Minibinder substitutions against an LprI family protein

A tyrosine on a helix, with valine and methionine a turn away, marks this site on a lysozyme inhibitor LprI family protein from Burkholderiales. All structures and binding outcomes described here were predicted by computer rather than measured.

Target sequence: MTLETAQCGAYSQAGMKYCLVMKVDESRVSLKKAEMNVIAVIKKWDEDNKYIRASQAMLAASNKEFVKYREAQCEFSASLSGGGAGNAHEMGRLACIAELNTRRVEQLRNAVSDLPLK

Starting binder sequence: DDEAEFAEALYKSGDRYARSLEEELRSLDEWIDFFESSDGGDDEDVRAILEDLEDAREELQEWKRRLQDAAEELREEIDELRRERRRRRRR

Predicted starting complex, target first:
């Protein structure tokens, strides 16, 4: 996150904005891929379909709570820019989003890494 | 000054990413079709999974639009930088 923000800082204002928006979008794509991978891995879980479906639904519930947490946390993080320029606030928010998405991707990968498959 | 070329490289990187985004949207659509066609379509668990996938699809489409808007702003800046460089070289 801090490194990614520094990388985007080498550009002009429009370039920095585009760089950060792209980083956030990449992180959202990575997150959705990780979520779909969890669904796919659970589908192969050596268990009855009832439990497979229930765990996939619990992922959906967990994803919803993560989105709520991410929004609140990144608004809080962005607020620590104080009364500075609005760009600093928005850039901080975008960087926070990308960082939390990246951490969630790792969390999801680890959650199913040892699941016994069919 | 290489500011315009530096920004152009970023613009091209984002364009490549935007093209790959269509593959991710297709993957989401395949999963949605899978769960919609499964027996037990009125199953509470299946409905929860579908809602999450539809939300994910909507979110990716919104971010695609945001990326396009930012790309337009960057293109305008690149064009301005190139006009400025030409004026300086012809003085």

The starting binder laid two helices against the target, surrounding that tyrosine, Tyr18, with its own Leu10, Leu67, Ala70, Ala71 and Leu74. Each candidate was compared with the reference, meaning the best design up to that point.

S13R, in the binder's first helix, was predicted to boost binding. Serine had only grazed target Met22, whereas arginine packed against it, though this placed a positive charge near target Lys23. The hydrocarbon stem of arginine may have covered the methionine well enough to outweigh that repulsion. Binder Asp52 also gained a salt bridge with target Lys32. This candidate became the reference.

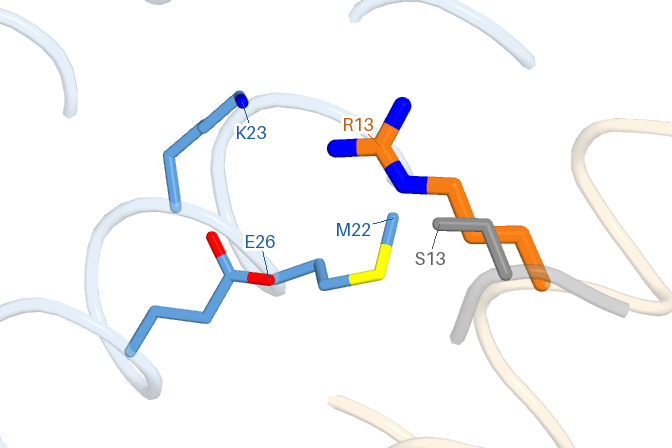
S13R beside target Met22, Lys23 and Glu26, with the old side chain gray, the new one orange and target residues blue. Only one of the repeated predictions is pictured each time, with dashes for its possible hydrogen bonds; the text counts only contacts that most of the models share.

With A70F in the second helix, predicted affinity fell sharply. Alanine had rested on target Tyr18, and phenylalanine reached target Val21 and Met22 as well. However, the binder shifted, and its Leu10 came away from target Tyr11 and Gly15. The ring was probably too bulky for a spot where the helices approach closely, and Ala70 was retained.

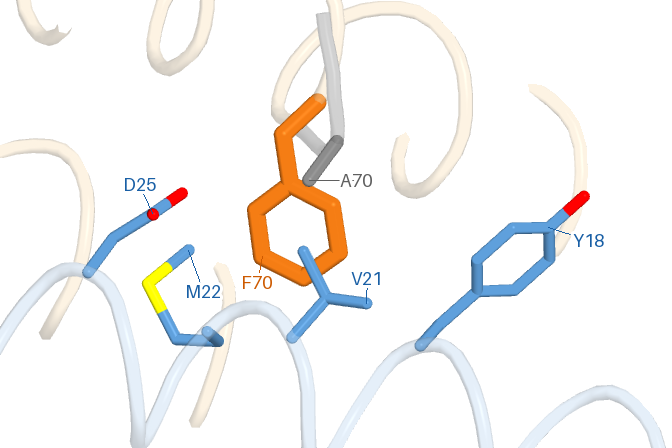
A70F with target Tyr18, Val21, Met22 and Asp25, the old binder laid onto the new pose.

W63Q made the modelled interaction much weaker and was dropped. The tryptophan, in the second helix, had lain against target Val21, Val24, Arg28 and Leu94, while glutamine met only Asp25 and Arg28. A smaller, polar side chain presumably could not cover this largely hydrophobic patch as the broad indole ring had.

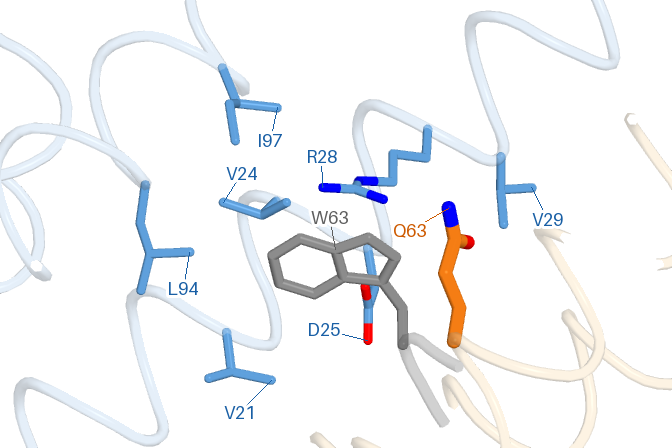
W63Q among target Val21, Val24, Asp25, Arg28 and Leu94.

Y17R, in the first helix, was predicted to be very harmful. Tyrosine had packed along target Met22, Asp25 and Glu26 and hydrogen-bonded to the backbone of both acidic residues. Arginine formed a salt bridge with Asp25 and still touched Glu26, but gave up the methionine and the backbone bonds. Complementary charge seemed a poor exchange for the tyrosine's fit, so the reference stood.

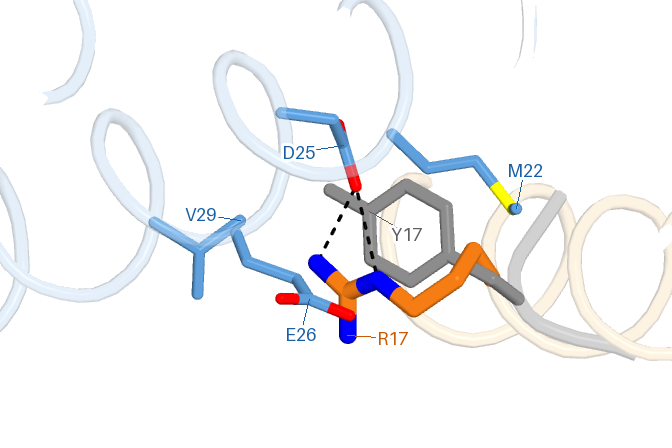
Y17R facing target Met22, Asp25, Glu26 and Val29.

Predicted affinity fell with K64R in the second helix. Lysine had brushed target Asp25, and arginine found no lasting partner. Binder Leu21 also lost its packing against Asp25. These small changes did not clearly explain the cost of a substitution that preserved charge, and it was not kept.

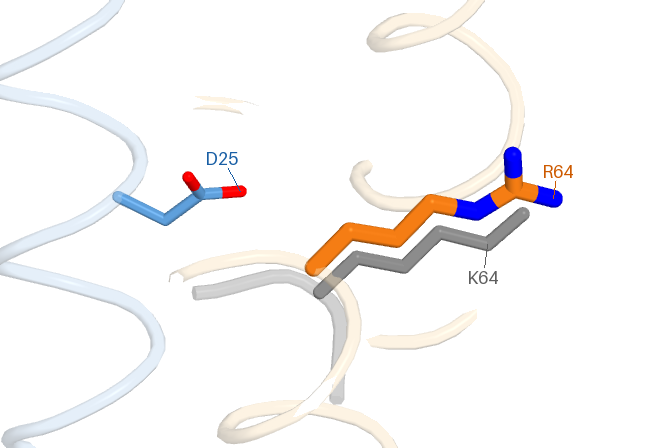
K64R near target Asp25.

D39S, in the loop between the binder's helices, was predicted to diminish binding and was set aside. Aspartate had been just within reach of target Arg53, while serine made no stable contact. The salt bridge from binder Asp52 to target Lys32 also disappeared. Loss of a loose attraction to the arginine may have contributed, though the evidence was thin.

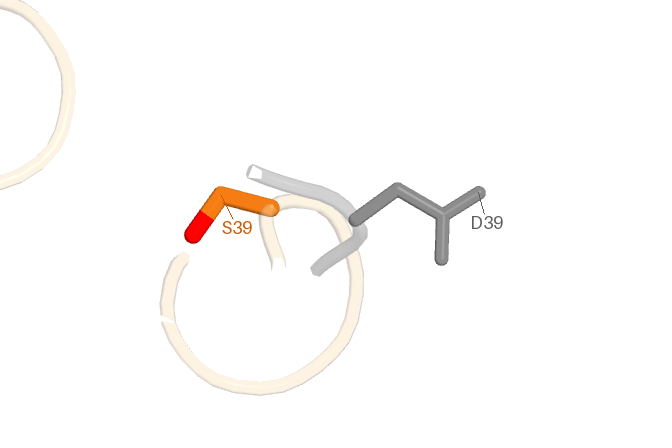
D39S in the binder's loop, with no target residue close enough to draw.

A candidate combining Y17D, W31F, A48N and E51N had a much weaker modelled interaction. Binder Asp17 still touched target Met22, but lacked the tyrosine's hydrogen bonds and brought negative charge close to target Glu26. Position 31 lost its packing on target Met36, position 48 its faint contact with target Ala57 and Ala60, and position 51 its salt bridge with target Lys64. The damage could not be assigned to any one substitution, and none was carried forward.

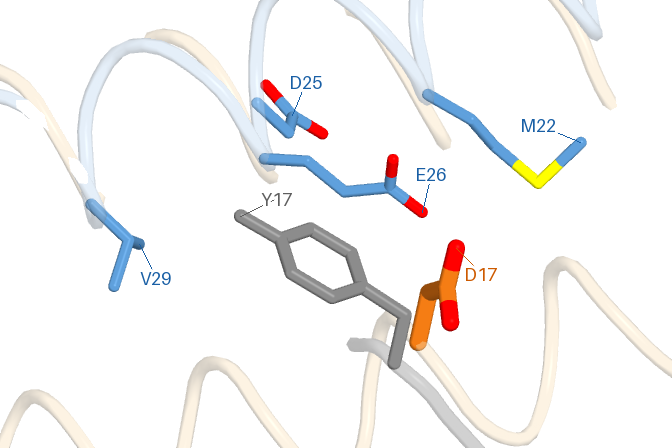
Y17D with target Met22, Asp25, Glu26 and Val29.

F6N, near the start of the first helix, was predicted to be helpful. Phenylalanine had packed against target Ala10 and Tyr11, whereas asparagine only skimmed Tyr11. The contacts did not explain why less packing should help, although a small polar residue might sit more easily at this edge of the interface. F6N joined S13R in the reference.

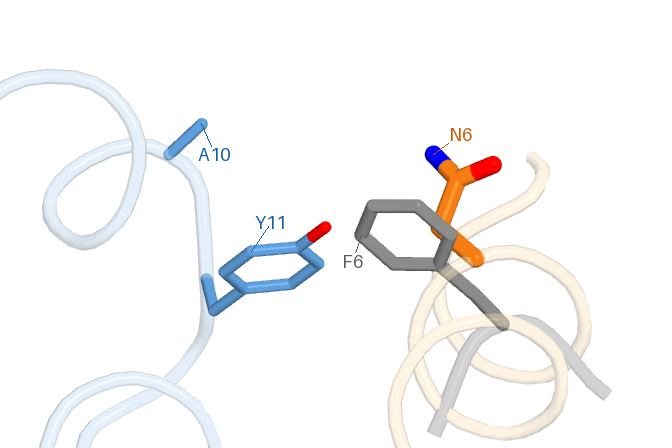
F6N beside target Ala10 and Tyr11.

After A48K, early in the second helix, predicted affinity fell steeply. Alanine had no persistent contact in the reference, and lysine reached target Ala57. Binder Leu28 and Trp31 gained packing too, but binder Tyr17 lost its contact with target Met22 and its hydrogen bond to target Asp25. This suggested that contacts near the loop end came at the expense of more valuable ones around Tyr17. Alanine stayed.

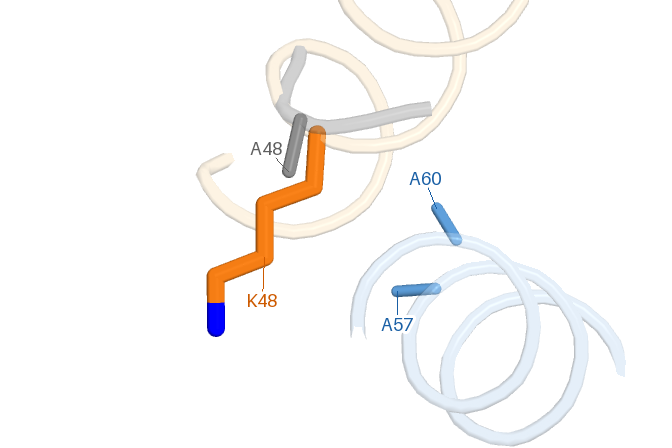
A48K with target Ala57 and Ala60, the old binder laid onto the new pose.

Together, N6E, G14V, E24Q and W31E were predicted to be very harmful, and all were discarded. In the reference, binder Asn6 had grazed target Tyr11, and binder Gly14 had grazed target Tyr18 and Met22. Binder Glu24 had touched target Val29 and paired with target Lys33, while binder Trp31 had rested on target Met36. The candidate could not be placed reliably on the target, so its contacts were unknown. Crowding at position 14 and loss of the salt bridge were among the possible causes.

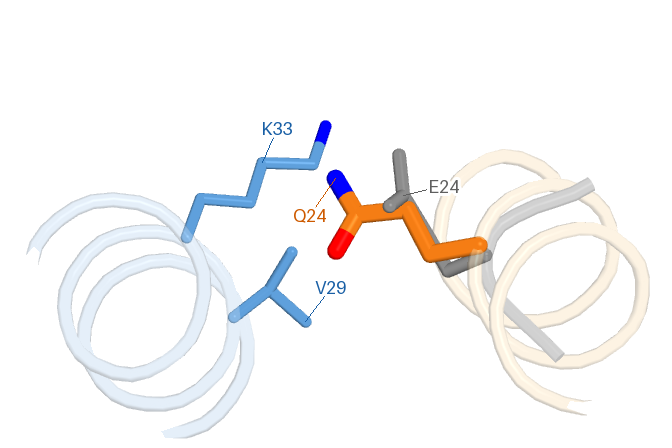
E24Q near target Val29 and Lys33, the candidate laid onto the earlier design's pose.

E73D, in the second helix, left predicted affinity about the same. Glutamate had formed a salt bridge with target Lys17, whereas the shorter aspartate merely brushed target Ala14. The bridge apparently contributed little, as is common for ion pairs open to water. The reference kept Glu73.

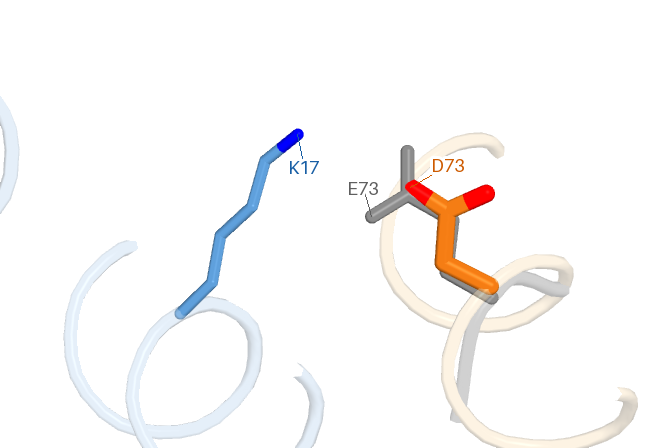
E73D near target Lys17.

The modelled interaction got stronger with D15Q, L21M, R66A and E77D. In the first helix, Gln15 kept a backbone hydrogen bond to target Tyr18 and added one from its side chain, while Met21 packed on target Asp25 as leucine had. In the second, Ala66 removed a positive charge from beside target Arg93 and settled against target Val21. Asp77 gave up glutamate's hydrogen bond to target Ser12 and most of its contact with target Ala14. Elsewhere, binder Glu24 gained a salt bridge with target Arg28. Relief of repulsion and the added hydrogen bond were plausible contributors, but neither was tested alone. All four substitutions entered the reference.

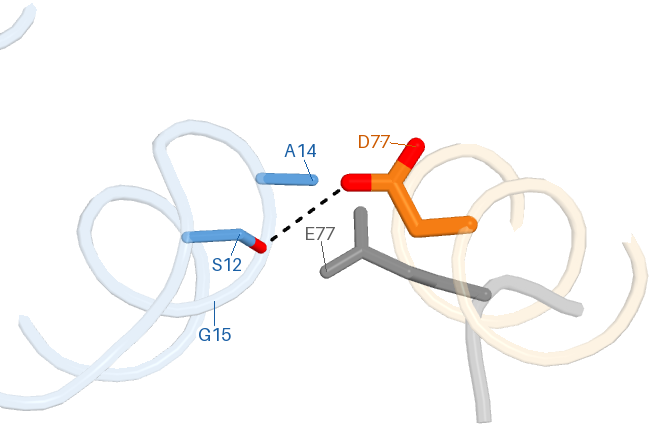
E77D beside target Ser12, Ala14 and Gly15.

Y11F, in the binder's first helix, was predicted to be harmless but no improvement. Both residues hydrogen-bonded to target Tyr18 through the backbone, which probably explained why the hydroxyl was dispensable. The reference was unchanged.

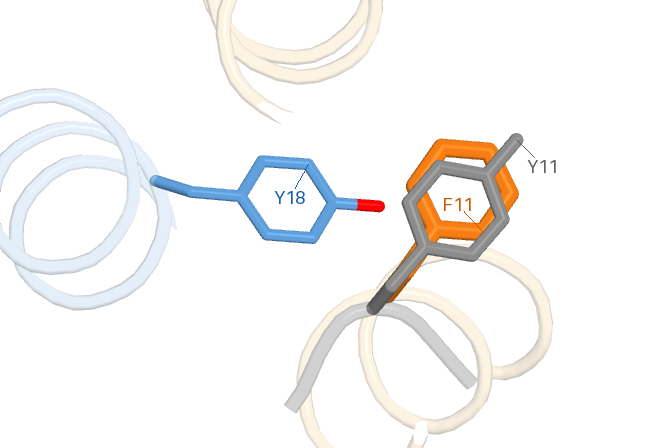
Y11F near target Tyr18.

W63T was predicted to diminish binding greatly. Tryptophan had covered target Val24, Leu94 and Ile97 in this reference. Threonine instead touched target Asp25 and Arg28, hydrogen-bonding to the latter, and the binder moved. As with glutamine, contact with charged neighbours appeared unable to replace a large ring on the hydrophobic patch, so Trp63 remained.

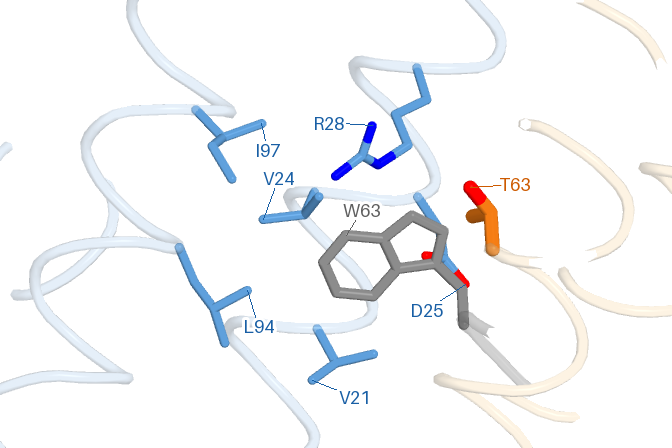
W63T among target Val24, Asp25, Arg28, Leu94 and Ile97.

Y17A weakened the modelled interaction and was not adopted. Alanine kept neither the tyrosine's packing on target Met22, Asp25 and Glu26 nor its hydrogen bonds to Asp25 and the Glu26 backbone. Taken with the arginine result, this suggested that the position benefited from a ring able to pack and hydrogen-bond at once.

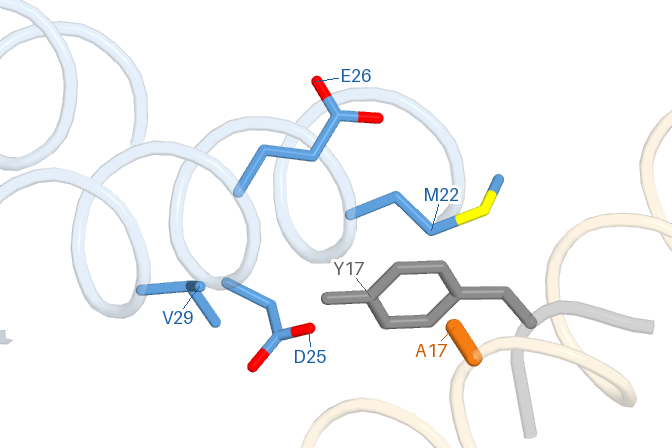
Y17A facing target Met22, Asp25, Glu26 and Val29.

Predicted affinity held roughly steady with L60A in the second helix. Leucine had leaned on target Arg28, which alanine scarcely reached, while binder Trp63 picked up contact with target Val21. Either the leucine mattered little or the tryptophan compensated. The reference retained Leu60.

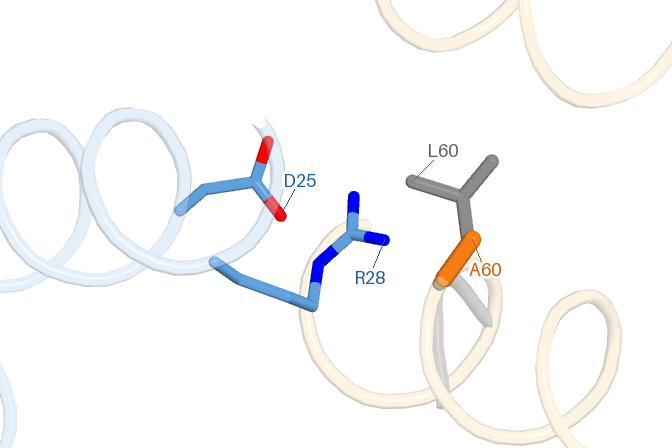
L60A beside target Asp25 and Arg28.

With L10M, G14Q, A71L and L74K, predicted affinity fell a long way, and the set was rejected. All four binder positions had bordered target Tyr18, Gly14 only lightly. Binder Leu10 had also packed on target Tyr11, Gly15 and Met22, and binder Leu74 on target Ala14. No dependable arrangement of the new complex emerged. Added bulk and charge may have disrupted the close fit around Tyr18, but the individual effects could not be separated.

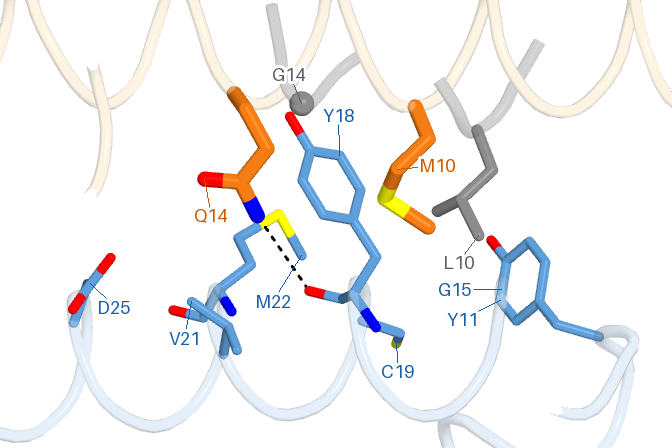
L10M and G14Q with target Tyr11, Gly15, Tyr18, Cys19 and Met22.

The best design overall carried F6N, S13R, D15Q, L21M, R66A and E77D. Its predicted binding was much stronger than that of the starting binder, and its interface was modelled with confidence.

Final binder sequence: DDEAENAEALYKRGQRYARSMEEELRSLDEWIDFFESSDGGDDEDVRAILEDLEDAREELQEWKRALQDAAEELREDIDELRRERRRRRRR

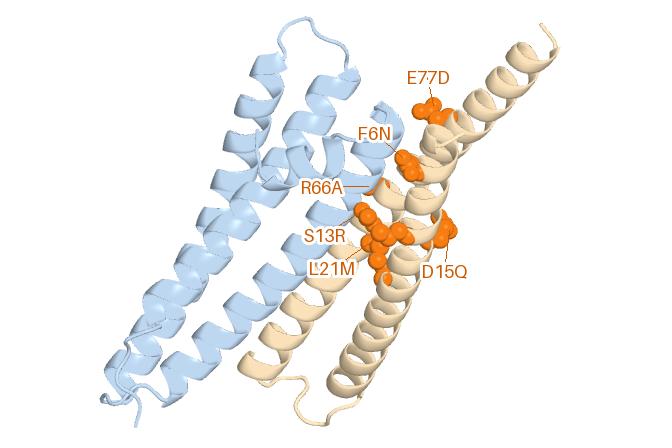
The whole final complex, with the target pale blue, the binder pale orange and side chains that differ from the start as orange spheres.

The predictions favored a binder with a large aromatic residue at position 63, where tryptophan covered target Val24, Leu94 and Ile97, and a tyrosine at position 17 to pack and hydrogen-bond along the stretch of target Met22, Asp25 and Glu26. They also favored a snug, nonpolar surround for target Tyr18, supplied by binder leucines at 10, 67 and 74 and small alanines at 70 and 71, although only position 70 was probed alone. Arginine at 13 and asparagine at 6 were each predicted to help, while a hydrogen-bonding glutamine at 15 and a small, uncharged residue at 66 were supported only as part of a group. Binder positions 11, 60 and 73 tolerated the substitutions tried. The predictions argued against bulk at 70, smaller polar residues at 63, charged or very small residues at 17 and lysine at 48, and less strongly against arginine at 64 and serine at 39.